Designing a minibinder against a DUF4911 protein

Our starting design is a helical minibinder of 92 residues that lays its second and third helices against a DUF4911 domain-containing protein from a Planctomycetota bacterium. All structures and binding effects described here, however plausible, are computed predictions and not measurements.

Target sequence: MSHFIVTFDYDMKKEVMDALREVAGVAVTGMPQRNGTITVKTVTRNLDAETAAVHAMEDIFGVLDVKFIEK

Starting binder sequence: MEEEEDARELLREMERIFEEAAEFLERVAARARGISAREIRREFRDPFERIQRVVSIAAAESGDRELVERLRRMFRELKRPLFRLVREARNR

Structure prediction before any mutation:
């Protein structure tokens, strides 16, 4: 289980939040902040599944960055 | 060997695509004072989704994990100046 900060375009908050909720193995753990950040966690079986989840989050158009913070 | 040459060729092709996208960004930046943040996002959504698909296909076909991460980093670095333009337009 790993934690990440997702940086996103706040004007696209609804679209980004809807997309994050659809990423397999990802759970949103906090509220989106006005500075365009939100904390998520990954609950995946292995490193490959975690990598795929991170890539899926990065592929969301309004997402600017996905940064690992802790396990 | 053959895998090294294939990876090198893929990188050259991706560099050309990213250079064309950077030139497109510069053209949009020159106009950005006259268009809204919403219009800038609309202009870039389809081109960026096409590039993302190309990166995803290359990643699936290469099997080279380090190459995939490099390509994805290049794509993220391309996306960043777009959203800077969007933020600047919003703040006008």
């Amino acid at each position: 289980m790993s934690h990440f900060i997702v940086t996103f375009d706040y004007d696209m908050k609804k679209e980004v939040m809807d997309a994050l909720r659809e990423v397999a193995g990802v759970a949103v753990t906090g509220m989106p902040q006005r500075n365009g950040t939100i904390t998520v966690k990954t609950v995946t079986r292995n490193l490959d599944a975690e990598t795929a989840a991170v890539h899926a989050m990065e592929d969301i158009f309004g997402v600017l960055d996905v940064k690992f913070i802790e396990k | 060997m053959e895998e090294e040459e294939d990876a090198r060729e893929l990188l050259r092709e991706m560099e050309r695509i990213f250079e064309e996208a950077a030139e497109f960004l510069e053209r949009v930046a020159a106009r950005a004072r006259g268009i809204s943040a919403r219009e800038i996002r609309r202009e870039f959504r389809d081109p960026f989704e096409r590039i993302q698909r190309v990166v995803s296909i290359a990643a699936a076909e290469s099997g080279d994990r380090e190459l995939v991460e490099r390509l994805r980093r290049m794509f993220r670095e391309l996306k960043r100046p777009l959203f800077r333009l969007v933020r600047e337009a919003r703040n006008r």

From helix 2, the binder's R41, R45, F48 and Q52 reach the target's D9, M12, E15, D59 and F61. From helix 3, E69, R72, R76, K79, L82, F83 and R90 run along target residues from H55 to L64 and across to D9, D11 and M12. Each variant is compared with the parent sequence, the best design up to that point.

What does F44L+R45Q+F48L+E69L do? The binder's F44 grazes the target's F61, R45 and F48 lie against that ring, R45 also pairs with target E15, and E69 hydrogen-bonds to target H55. Predicted affinity is far lower, and the variant is dropped. It has no reliable placement on the target. Thinning the cover around F61 may be responsible, but the mutations cannot be judged separately.

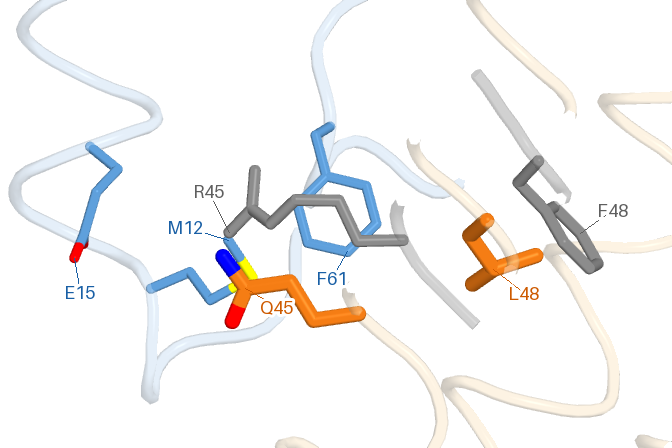
R45Q and F48L near the target's M12, E15 and F61, with old side chains in gray, new ones in orange and target residues in blue. Only one of the repeated predictions is pictured each time, with dashes for its possible hydrogen bonds; the text counts only contacts that most of the models share.

How about F44H+R65Q+K79M+F83G? Binder F44 skims target F61, and R65 has no lasting contact. K79 hydrogen-bonds to the target backbone at E58, I60, F61 and V63, while F83 rests against the target's D9, M12, F61 and L64. The variant has much lower predicted affinity. No dependable pose emerges, perhaps because methionine cannot donate lysine's hydrogen bonds and glycine leaves a gap where a ring was.

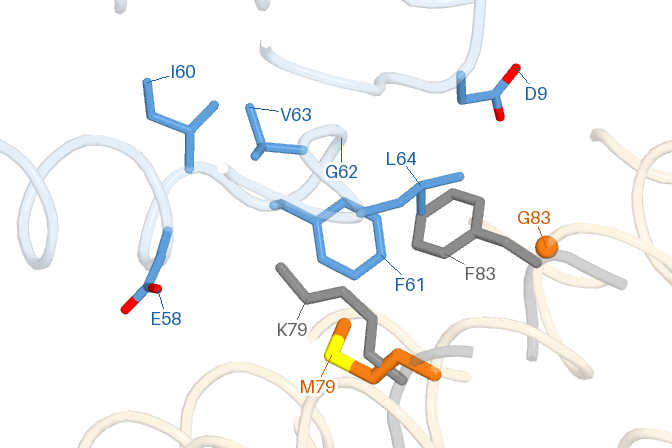
K79M and F83G, overlaid on the parent's pose, with the target's D9, E58 and I60 through L64.

What follows from Q52V, where the binder's glutamine in helix 2 leans on the target's D59? Predicted affinity is far higher, and this becomes the parent sequence. Valine still touches D59, but its surroundings change. Binder F48 adds contacts with target D59 and I60, and R41 reaches target F61. Meanwhile E69 lets go of target H55, L82 leaves F61, and K79 loses its bond to the I60 backbone. A compact nonpolar side chain may let helix 2 settle more snugly.

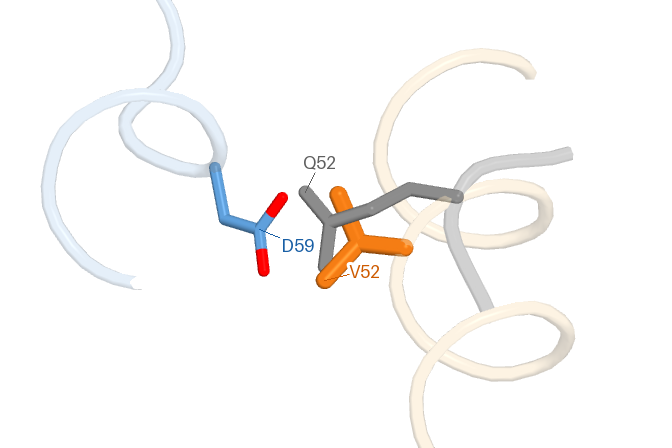
Q52V beside the target's D59.

What do we expect of R41L+R72Y+K79F+F83I? Binder R41 pairs with the target's D9 and D11 and touches M12 and F61. R72 lies along target H55 and pairs with E58 and D59, K79 bonds to the backbone of E58 and V63, and F83 meets D9, G62 and L64. The result is far lower predicted affinity, with no credible docking arrangement. Stripping so much positive charge from opposite an acidic surface is a likely cause.

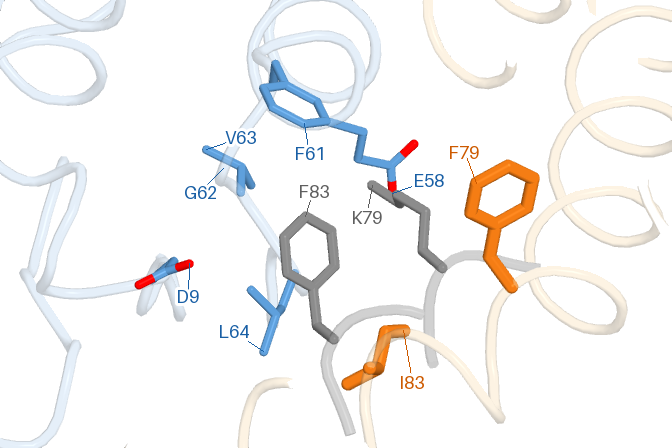
F83I and K79F, overlaid on the parent's pose, with the target's D9, E58, F61, G62, V63 and L64.

What happens with F44A+R45A? Both binder residues border the target's F61, F44 only lightly, and R45 also forms a salt bridge to target E15. Predicted affinity falls a long way. The complex is no longer modelled with confidence, which suggests that methyl groups are too small to shelter F61, though the lost charge could matter too.

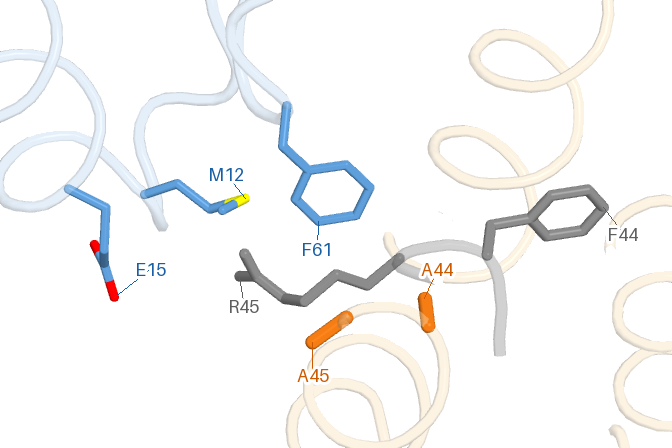
R45A and F44A near the target's M12, E15 and F61.

And R72K+F83L? The binder's arginine engages the target's H55, E58 and D59, and its phenylalanine covers D9, G62 and L64. Predicted affinity is much lower, and no trustworthy pose is found. Charge and hydrophobicity are preserved, so shape may be the issue: lysine lacks arginine's broad hydrogen-bonding head, and leucine lacks a flat ring. Either could be to blame.

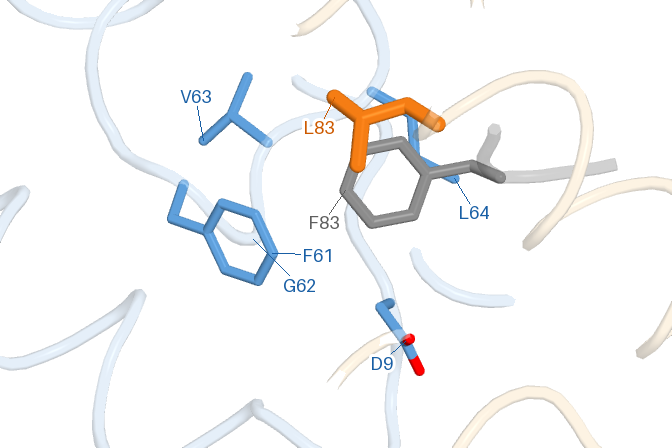
F83L near the target's D9, F61, G62, V63 and L64.

Where does R41M+R45K+F48H+S56R take us along helix 2? Binder R41 pairs with target D9 and D11 and touches M12 and F61, R45 meets E15 and F61, F48 covers D59, I60 and F61, and S56 just brushes D59. This variant has higher predicted affinity and takes over as the parent sequence. M41 lies against target D9 and F61, and K45 stays on F61, with the salt bridges at both positions gone. H48 keeps a ring against F61 while hydrogen-bonding to the D59 backbone, and R56 pairs with the D59 side chain. Binder K79 also gains contact with target L64. A firmer hold on D59 may outweigh the lost bridges, but the credit belongs to the set.

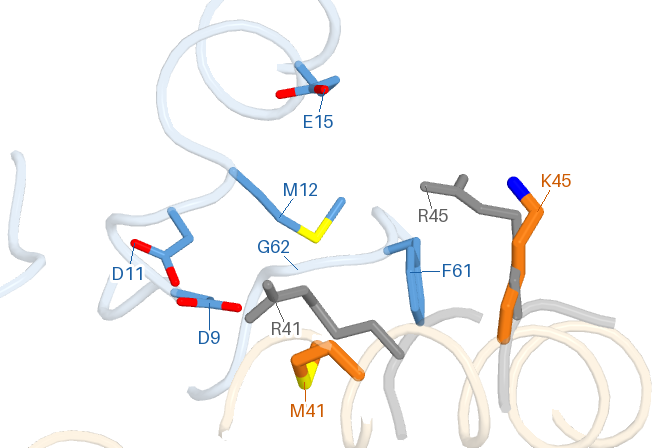
R41M and R45K near the target's D9, D11, M12, E15, F61 and G62.

What is the effect of R72S alone, at the binder arginine that lies along target H55 and pairs with E58 and D59? Far lower predicted affinity is the answer. Serine hydrogen-bonds to H55, and binder R65 finds target D48, but the bridges from position 72 vanish. This position seems to need the reach and charge to engage both acids.

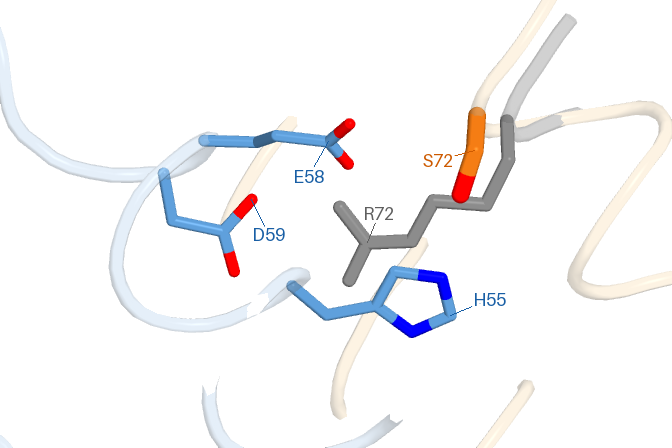
R72S near the target's H55, E58 and D59.

What about H48I, where the binder's histidine touches target F61 and bonds to the D59 backbone? Predicted affinity drops sharply, and the binder has no convincing position on the target. Phenylalanine served here without that hydrogen bond, so the likelier explanation is shape: a flat ring seems to fit where a branched side chain does not.

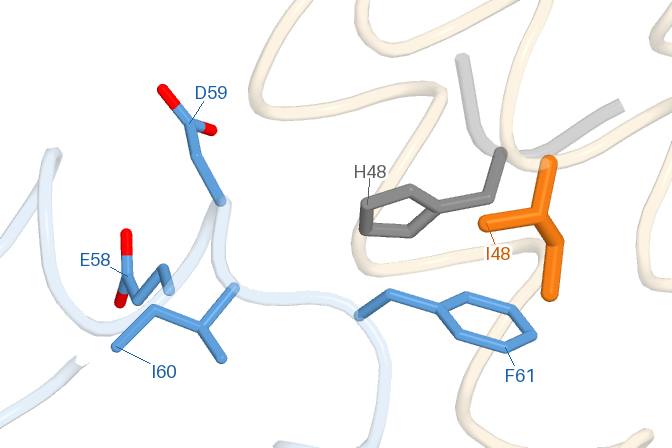
H48I near the target's E58, D59, I60 and F61.

How does K79E+R90Q fare? Binder K79 bonds to the target backbone at E58 and V63 and touches L64, while R90 pairs with target D9 and D11. Its predicted affinity is far below the parent's. The binder shifts, E79 makes no persistent contact, Q90 offers only a hydrogen bond to D9, and R72 loses its bridge to E58. Backbone carbonyls that welcome lysine would probably repel glutamate, although the charge lost at 90 may contribute.

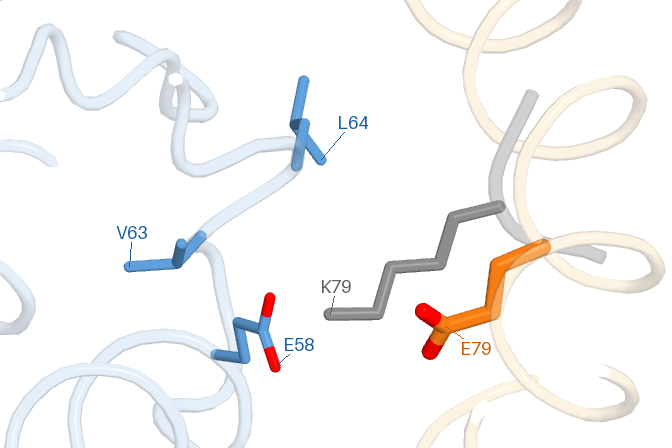
K79E near the target's E58, V63 and L64.

What comes of R80Q+F83H in helix 3? Binder R80 has no regular partner on the target, and F83 by now touches only target L64. Predicted affinity is higher, and both mutations enter the parent sequence. Q80 stays out of contact, while H83 rests on the target's T7 as well as L64. Binder M41 and L82 also reach L64, and H48 sits against target D59. A smaller, polar ring may suit a spot shared by threonine and leucine, but an indirect effect of Q80 cannot be excluded.

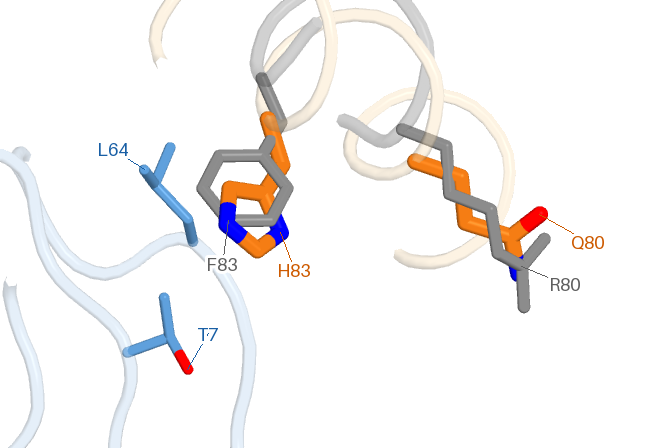
F83H and R80Q, with the target's T7 and L64.

What would M41R+V68D do? The binder's methionine lies against the target's D9, F61 and L64, and V68 holds no contact with the target. Predicted affinity comes out much lower. R41 pairs with target D9 and D11 and touches M12 but leaves F61 and L64, while D68 finds no partner. Binder L82 also loses L64, and H83 loses target T7. The salt bridges may not repay the lost packing, or aspartate may unsettle helix 3.

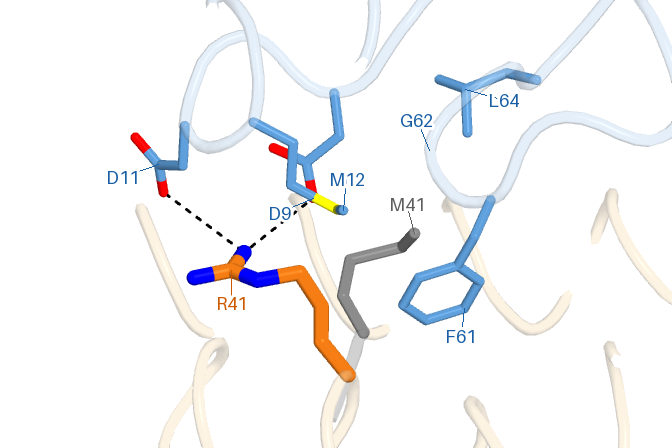
M41R near the target's D9, D11, M12, F61, G62 and L64.

What does F75Y bring, at a binder ring that only grazes the target's E58 and D59? It gives lower predicted affinity. Tyrosine keeps no stable contact, and binder R72 loses its salt bridge to E58. The added hydroxyl may disturb that neighboring pair.

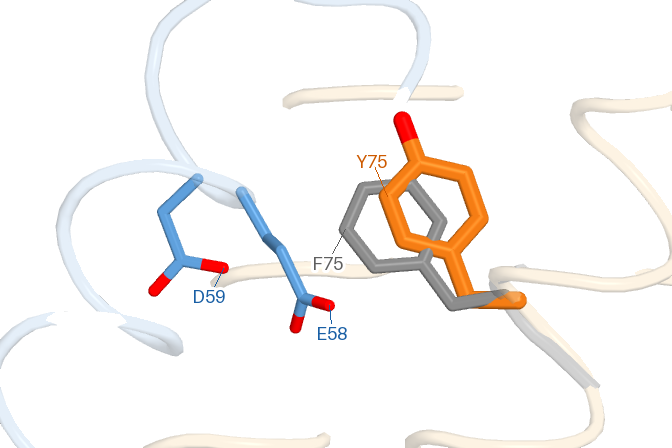
F75Y near the target's E58 and D59.

How does L10F+M41R+V68D+H83P compare? Binder L10, in helix 1, and V68 do not engage the target, whereas M41 touches its D9, F61 and L64, and H83 its T7 and L64. Here predicted affinity is far lower. R41 bridges to target D9 and D11 and touches M12 and F61, F10 remains out of contact, D68 skims target H55, and R90 picks up target Y10. P83 keeps only L64, and K79 loses its hold on target V63 and L64. Proline may distort helix 3, though the other mutations could share the blame.

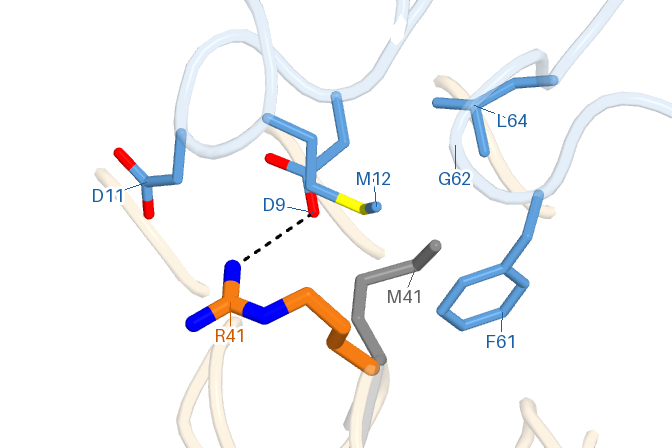
M41R in this variant, with the target's D9, D11, M12, F61, G62 and L64.

What about the charge reversal R70E, at a helix 3 residue with no lasting target contact? Predicted affinity is essentially unchanged, and the parent sequence keeps its arginine. Glutamate makes no contact either, so charge seems to matter little at this spot.

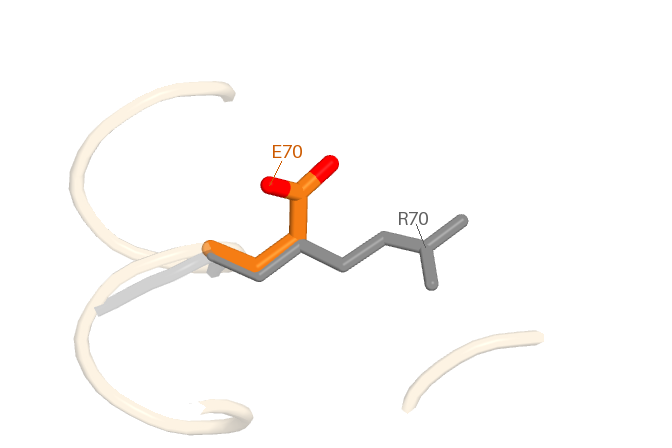
R70E, with no target residue near enough to be drawn.

And what of M41R+E77G? Binder M41 rests on the target's D9, F61 and L64, while E77 has no partner there. The variant is set aside with much lower predicted affinity. R41 again trades F61 and L64 for target D9, D11 and M12, binder L82 loses L64, and H48 no longer presses on target D59. G77 makes no contact but could loosen its helix. Arginine's return at 41 is never tested alone, yet its recurrence among weaker variants suggests that methionine suits this parent better.

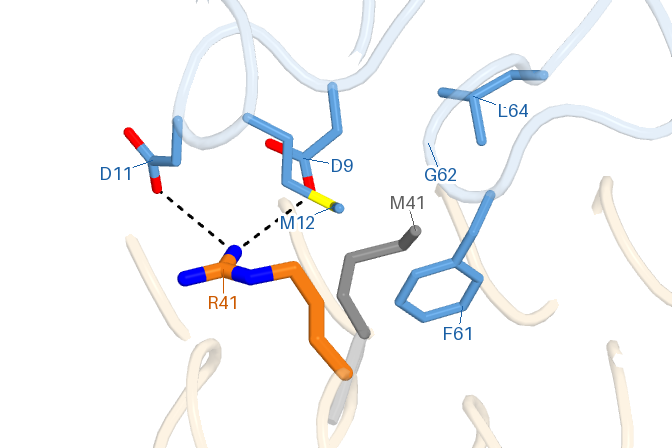
M41R in this variant, beside the target's D9, D11, M12, F61, G62 and L64.

The best design overall is therefore R41M+R45K+F48H+Q52V+S56R+R80Q+F83H, with a confidently modelled interface and far higher predicted affinity than the start.

Final binder sequence: MEEEEDARELLREMERIFEEAAEFLERVAARARGISAREIMREFKDPHERIVRVVRIAAAESGDRELVERLRRMFRELKQPLHRLVREARNR

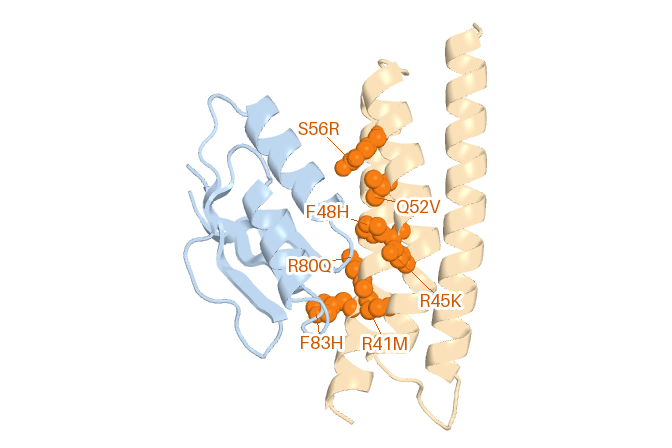
The final complex, with the target in pale blue, the binder in pale orange and side chains that differ from the start as orange spheres.

What does this target want from a binder? The predictions favor positive side chains facing its acids: arginines at binder positions 56, 72 and 76 for the target's E58 and D59, and at 90 for D9 and D11. They favor lysine at 79 to hydrogen-bond with the target backbone. Around the target's F61 and L64 they favor close packing, supplied by binder M41, the long chain of K45, L82 and flat rings at 48 and 83, where histidine can also meet polar neighbors. A compact valine at 52 is preferred to glutamine.

The predictions argue against serine at 72, isoleucine at 48 and tyrosine at 75, each tested alone. Less certainly, since the evidence comes from combined mutations, they disfavor trimming 44 and 45, removing the positive charge at 79, giving up the ring at 83, and trading the packing at 41 for extra salt bridges.